Biochemist: How does a nanobody grip a surface where small nonpolar side chains and exposed backbone lie between charged residues? That is the problem at this site on an EthD domain-containing protein from Xylariales.

The target sequence is: MAAKNILKVEAFHYKLDSVSDEAFEKYVHQVLTPKWVALVKRHNVLRYTSTITPSTFSKEFGPVLEQTRPGWQMNEAHLTITYYVRNIDEMKAIVADPEYESRGRDTEVGWIDTSKGQVKIGWETTYLEDGKVINTVVDE

The starting nanobody, numbered sequentially like the target, is: QLQLVESGGGLVQAGGSLRLSCTASGSTLTMGWFRQGPGKEREFVAYIIVEGGSKYYADSVKGRFTISRDNAKNTLYLQMNSLKSEDTAVYYCAARLSWSNLRAVWGKGTRVTVSS

In silico complex, binder last:
Amino acid sequence: MAAKNILKVEAFHYKLDSVSDEAFEKYVHQVLTPKWVALVKRHNVLRYTSTITPSTFSKEFGPVLEQTRPGWQMNEAHLTITYYVRNIDEMKAIVADPEYESRGRDTEVGWIDTSKGQVKIGWETTYLEDGKVINTVVDE
Amino acid sequence: QLQLVESGGGLVQAGGSLRLSCTASGSTLTMGWFRQGPGKEREFVAYIIVEGGSKYYADSVKGRFTISRDNAKNTLYLQMNSLKSEDTAVYYCAARLSWSNLRAVWGKGTRVTVSS
């Protein structure tokens, strides 16, 4: 009933066409994340993750999606950075950080198409974790 | 353009206290303190979101340093207590102007030397 919601912020990024999937994954783990995590940590972010989406998943699932949900689209972002925060002001604080450029945006040059991107923000509630139903009941 | 003027640096004995000030020439979205010790990279110390007053600290200074701001004077303070030799650095004031101008502005710094 009174489930504790967490605010989830997803930032969707697109790699440059000239960057291979393999090189992009290395950039995310070895360049972007080490510079960005220090900034994220000082803002007391509850959880910070990266999701790397290689082009292969669109080929593997796209036909299934078209057959089961005609007109639905696979999201084509190559990188999704996800923040778990308590409220929107914590996310504003990250963007307002004096090192936002030097630890974030500057690292994207040569890797990320900065003319593209989307942000999605919403309250997340977990209902199943490690095989355990929580925050709801099973309708039999 | 926005200018930041730091003051309050000096020589202090270990265990002592010092208060830094930074006056902004105009309105700011955030203000904060960074420092660069001898032979080290610049590191975050503390900063404040002007609206709402949320404060953030580096782990190395939590419990010893307190950031605060006088909104009427556009002046940022850093109260530094229980100073250690490792706190020896040039302390820089930094600010971001507004949502319409997110470029960071840096002061010229004020030197703090902690002697044993």

Structural biologist: Every structure and binding outcome here is a computed prediction, with no measurement behind it. Initially, binder W99 lies against target K92, V95 and A96, and binder F34 against target P98 and E99. Binder F44 meets target R42, while binder D59 and R96 form salt bridges with target K41 and E101, respectively.

Biochemist: What does I49Y do in CDR2?

Structural biologist: It gives a predicted gain and becomes the incumbent, the design to beat. Isoleucine touches only target A93, whereas tyrosine spans K92, A93 and A96. The broad ring probably suits a helix face left open by small alanines.

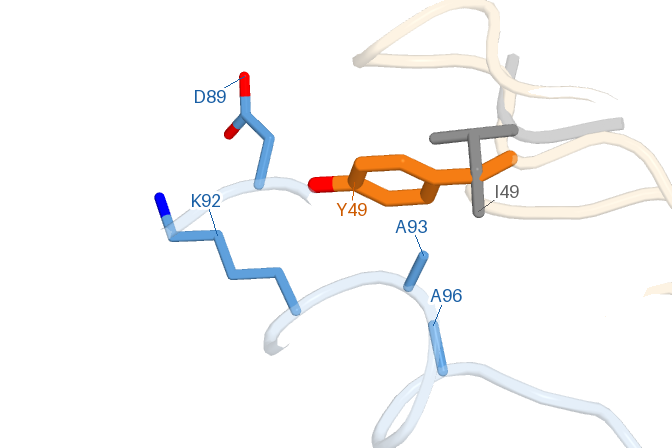
I49Y beside target D89, K92, A93 and A96, with the old side chain gray, the new one orange and target residues blue. Only one of the repeated predictions is pictured each time, with dashes for its possible hydrogen bonds; some don't hold up in repeat predictions, and the text doesn't count them.

Biochemist: And L102Y with R103S, in CDR3?

Structural biologist: Computed binding goes up sharply, and both replacements carry forward. Neither old residue has a steady contact. Now binder Y102 rests against target Y100, E101 and R105, and binder S103 hydrogen-bonds to target E101. Engaging this helix apparently outweighs losing the salt bridge from binder R96, though the credit belongs to the pair.

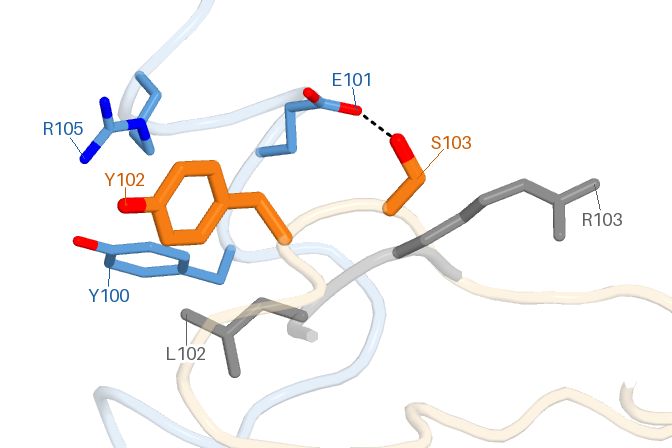
L102Y and R103S near target Y100, E101 and R105, with the old binder laid onto the new pose.

Biochemist: What about Y102L with S103D?

Structural biologist: That variant scores far below the incumbent. Both positions lose their hold, and the returning salt bridge from binder R96 does not compensate. Leucine lacks the ring's flat surface, and aspartate may be repelled by target E101.

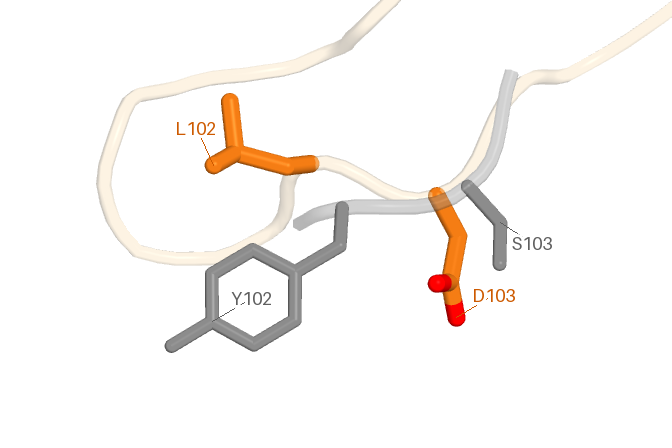
Y102L and S103D, with the old binder laid onto the new pose.

Biochemist: How about L29I in CDR1 with R96I in CDR3?

Structural biologist: The calculation strongly disfavors them. Binder R96 hydrogen-bonds to the backbone of target V95, A96 and D97 and lies against A96, P98 and Y100. Isoleucine has no side-chain donors and keeps only target P98, a plausible cause of the loss. However, binder I29 also merely grazes target A96, where leucine makes steady contact.

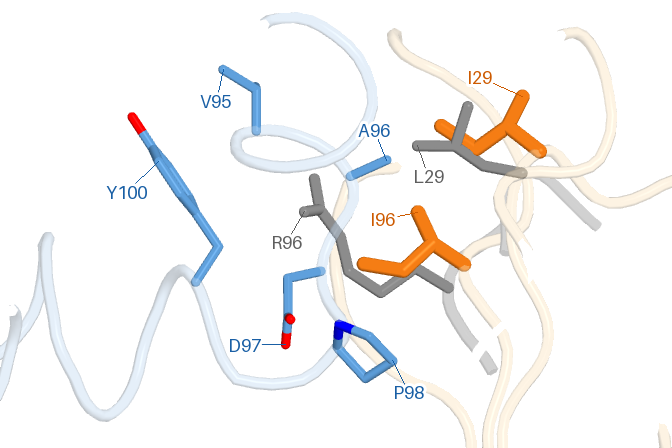
R96I and L29I with target V95, A96, D97, P98 and Y100.

Biochemist: Suppose L29W and T30V come with Y47R, at the edge of CDR2?

Structural biologist: The predicted loss is large. In the incumbent, binder L29 and T30 touch target A96, and binder Y47 lies against target H43, D97 and P98. The variant cannot be placed reliably, so its contacts offer no explanation. Crowding, or arginine approaching target R42, is only a guess.

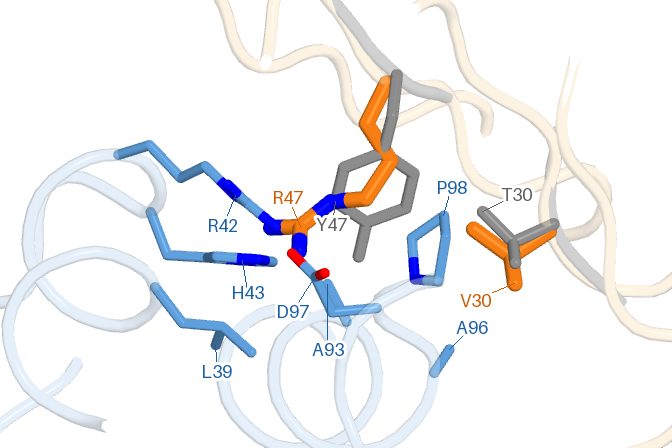
Y47R and T30V laid onto the incumbent's pose, near target R42, H43, A93, A96, D97 and P98.

Biochemist: What happens with T28A and Y49L?

Structural biologist: Computed binding goes down. Binder position 28 has no steady contact either way, while leucine at 49 keeps target A93 but gives up K92 and A96. Reduced coverage of the helix is the likelier cause.

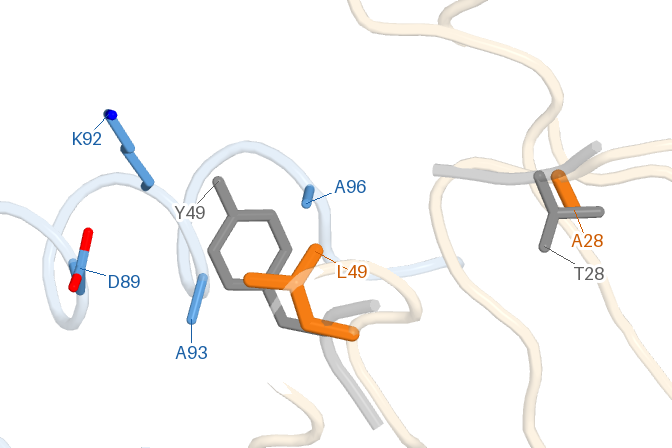
Y49L and T28A with target D89, K92, A93 and A96.

Biochemist: And T30S, Y49I and S103R together?

Structural biologist: They score about level with the incumbent, which stays. Binder S30 loses target P98 but hydrogen-bonds to the A96 backbone. Binder I49 this time reaches the same residues as tyrosine, and binder R103 exchanges serine's hydrogen bond for a salt bridge with target E101. Each replacement may be tolerated, or their effects may cancel.

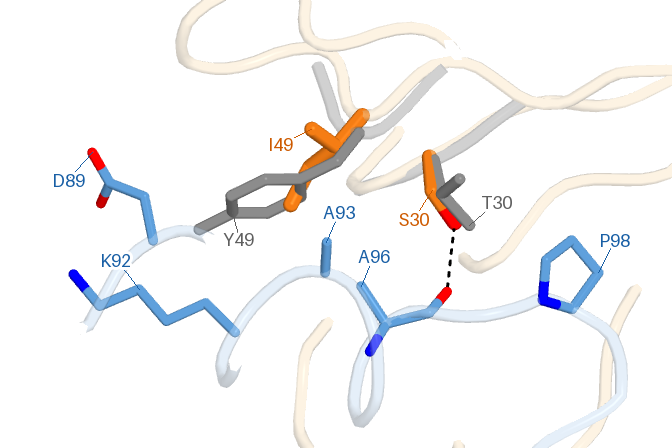
Y49I and T30S with target D89, K92, A93, A96 and P98.

Biochemist: How does Y49W fare with Y102T?

Structural biologist: The pair underperforms in silico. Tryptophan keeps the partners of binder Y49, while threonine retains target Y100 and E101 but loses R105. Binder R96 also parts from target Y100. The smaller side chain at 102 may be responsible, though tryptophan's bulk cannot be excluded.

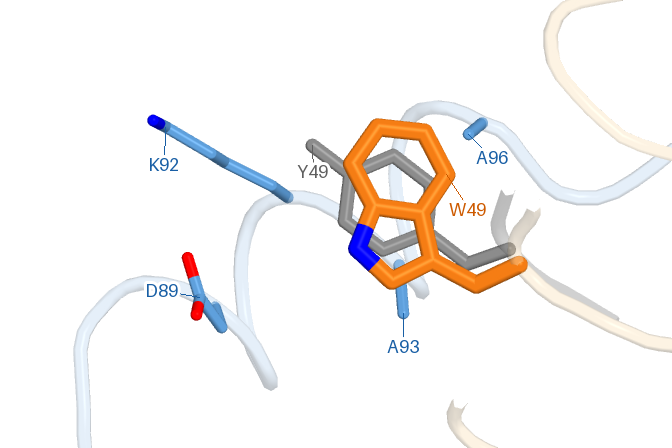
Y49W beside target D89, K92, A93 and A96.

Biochemist: What of L29F, T30A and Y49L?

Structural biologist: This variant is disfavored by the calculation. Binder F29 still touches target A96, but binder A30 loses target P98 and binder L49 loses target A96. Leucine again covers less of the helix than tyrosine, although its effect is not isolated.

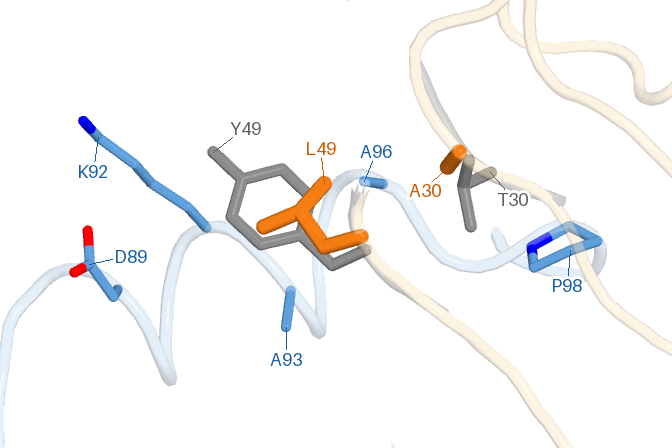
Y49L and T30A with target D89, K92, A93, A96 and P98.

Biochemist: And Y102K alone?

Structural biologist: Computed binding drops steeply. Lysine touches target E101 without forming a salt bridge, and loses Y100 and R105. Binder R96 also loses target Y100 and its hydrogen bond to the D97 backbone. This patch seems to reward a ring spanning several side chains more than a charge complementary to one.

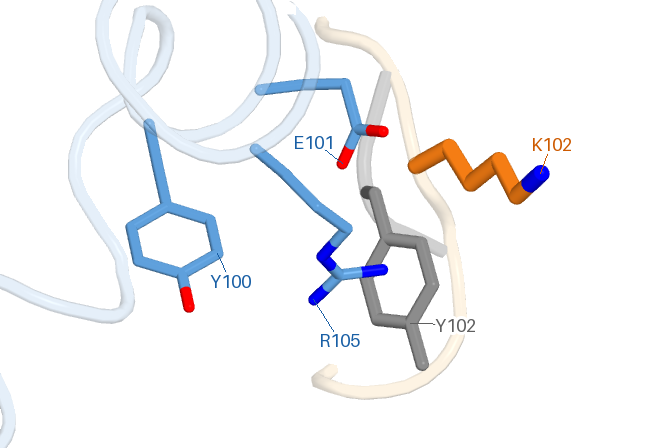
Y102K beside target Y100, E101 and R105.

Biochemist: What about Y56M, just past CDR2, with A104W in CDR3?

Structural biologist: They score far below the incumbent. There, binder Y56 lies against target H43 and A93, and binder A104 against target P98. Tryptophan may not fit where alanine sits, but no dependable pose emerges to support that idea.

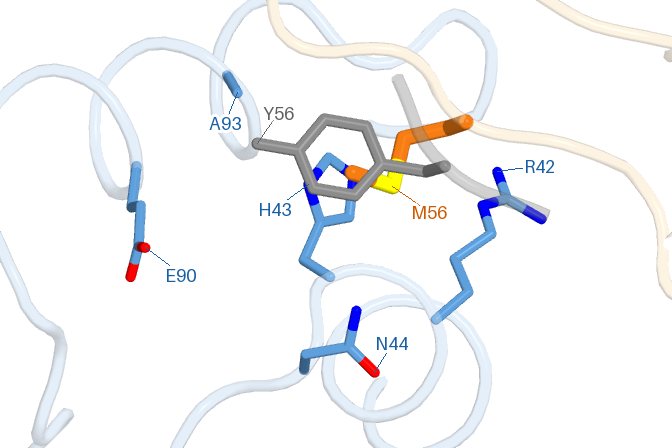
Y56M with target R42, H43, N44, E90 and A93.

Biochemist: Suppose Y56H accompanies Y102K?

Structural biologist: That is another large predicted loss. Binder H56 keeps target H43, loses A93 and hydrogen-bonds to the R42 backbone. Binder K102 retains only target E101 and brings its positive charge near R105, while binder R96 loses some backbone hydrogen bonds. Since lysine alone is so costly, histidine's effect remains unclear.

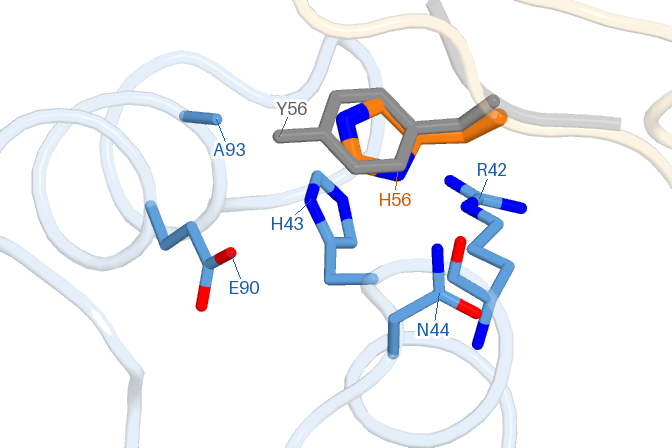
Y56H with target R42, H43, N44, E90 and A93.

Biochemist: What does L29T do by itself?

Structural biologist: It underperforms in silico. Leucine rests on target A96, which threonine hardly reaches. Isoleucine shows the same retreat, suggesting that side chains branched next to the backbone reach this methyl group poorly.

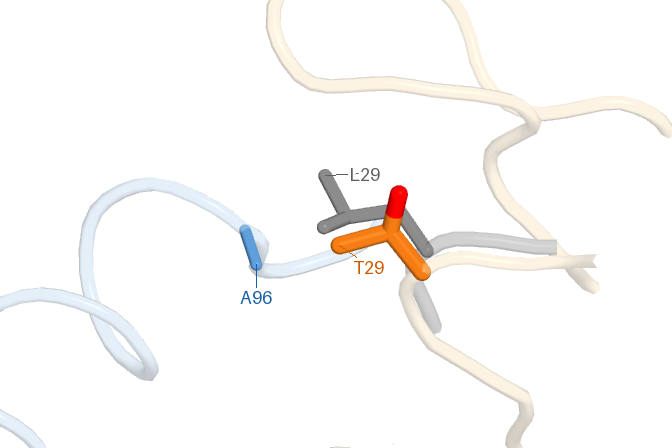
L29T beside target A96.

Biochemist: And V50F, in CDR2?

Structural biologist: Computed binding is essentially unchanged, so valine stays. Neither side chain engages the target steadily, and the added ring presumably finds nothing to cover.

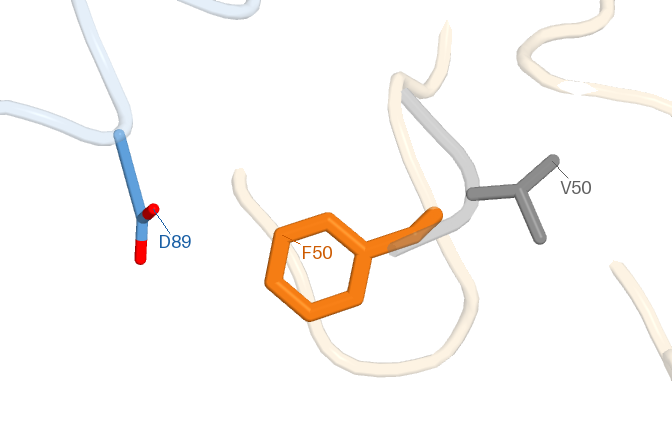
V50F with target D89.

Biochemist: How do Y47N, R96V and A104I fare?

Structural biologist: They score below the incumbent. All three new side chains touch only target P98. Binder position 47 thus loses target H43, D97 and the A93 backbone, and valine cannot reproduce arginine's backbone hydrogen bonds. Binder S103 also releases target E101. The lost polar contacts probably matter.

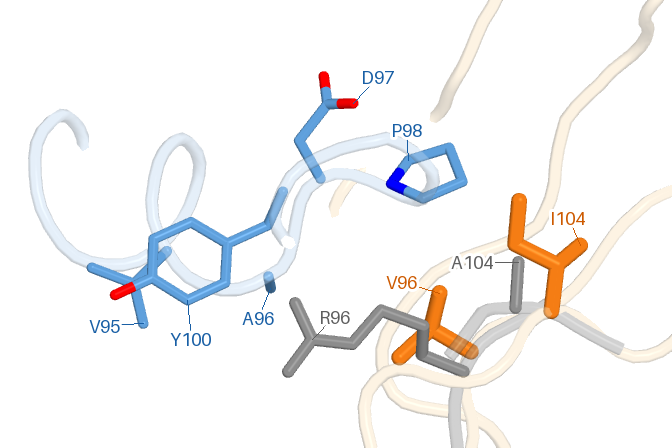
R96V and A104I with target V95, A96, D97, P98 and Y100.

Biochemist: What about T30A and Y47L, with L97E in CDR3?

Structural biologist: This variant outperforms the incumbent in silico and replaces it. Binder A30 keeps target A96 but loses P98. Binder L47 keeps target D97 and P98, giving up H43 and the A93 hydrogen bond. Binder position 97 has no steady contact before or after.

Elsewhere, binder Y49, Y56 and A94 gain target D89, R42 and P98, respectively, while binder L29 and R96 shed contacts. Smaller side chains may let the surfaces settle differently, but the contacts do not clearly explain the gain or single out a replacement.

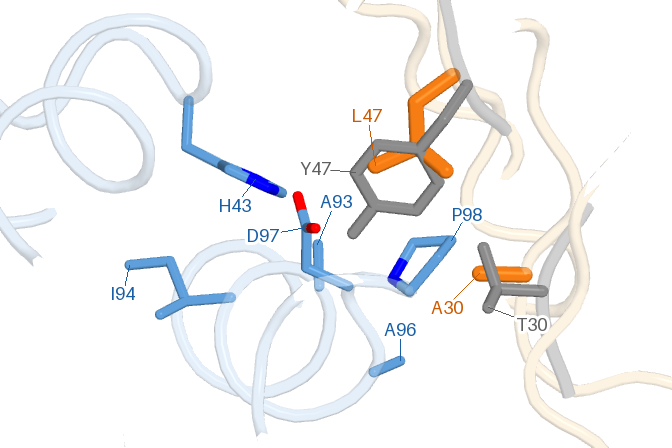
Y47L and T30A with target H43, A93, I94, A96, D97 and P98.

Biochemist: Which design comes out best overall?

Structural biologist: That one, carrying T30A, Y47L, I49Y, L97E, L102Y and R103S. It scores far above the start, with a confidently predicted interface.

Its sequence is: QLQLVESGGGLVQAGGSLRLSCTASGSTLAMGWFRQGPGKEREFVALIYVEGGSKYYADSVKGRFTISRDNAKNTLYLQMNSLKSEDTAVYYCAARESWSNYSAVWGKGTRVTVSS

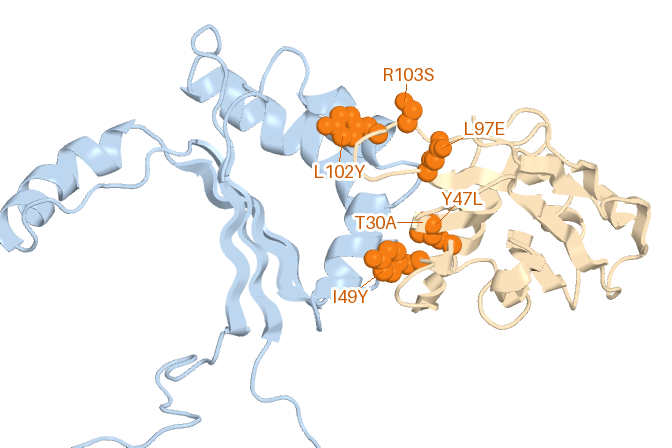
The final complex, with the target pale blue, the binder pale orange and side chains that differ from the start as orange spheres.

Biochemist: So what does this target want from a binder?

Structural biologist: The predictions favor tyrosines at binder positions 49 and 102, the first covering the target helix around A93 and the second lying against target E101 and R105. Single replacements support both. They also favor keeping binder R96 to donate hydrogen bonds to the target backbone, and serine or arginine at 103 to partner target E101, though that evidence comes from combinations. Binder A30, L47 and E97 are favored as a set.

Binder F34, F44, W99 and D59 supply aromatic packing and a salt bridge but are never varied, while binder Y56 and the small A104 contact target H43 and P98, respectively. In the binder, the predictions argue against lysine at 102 and threonine at 29 and, less directly, against leucine at 49, aliphatic residues at 96, aspartate at 103 and bulk at 104.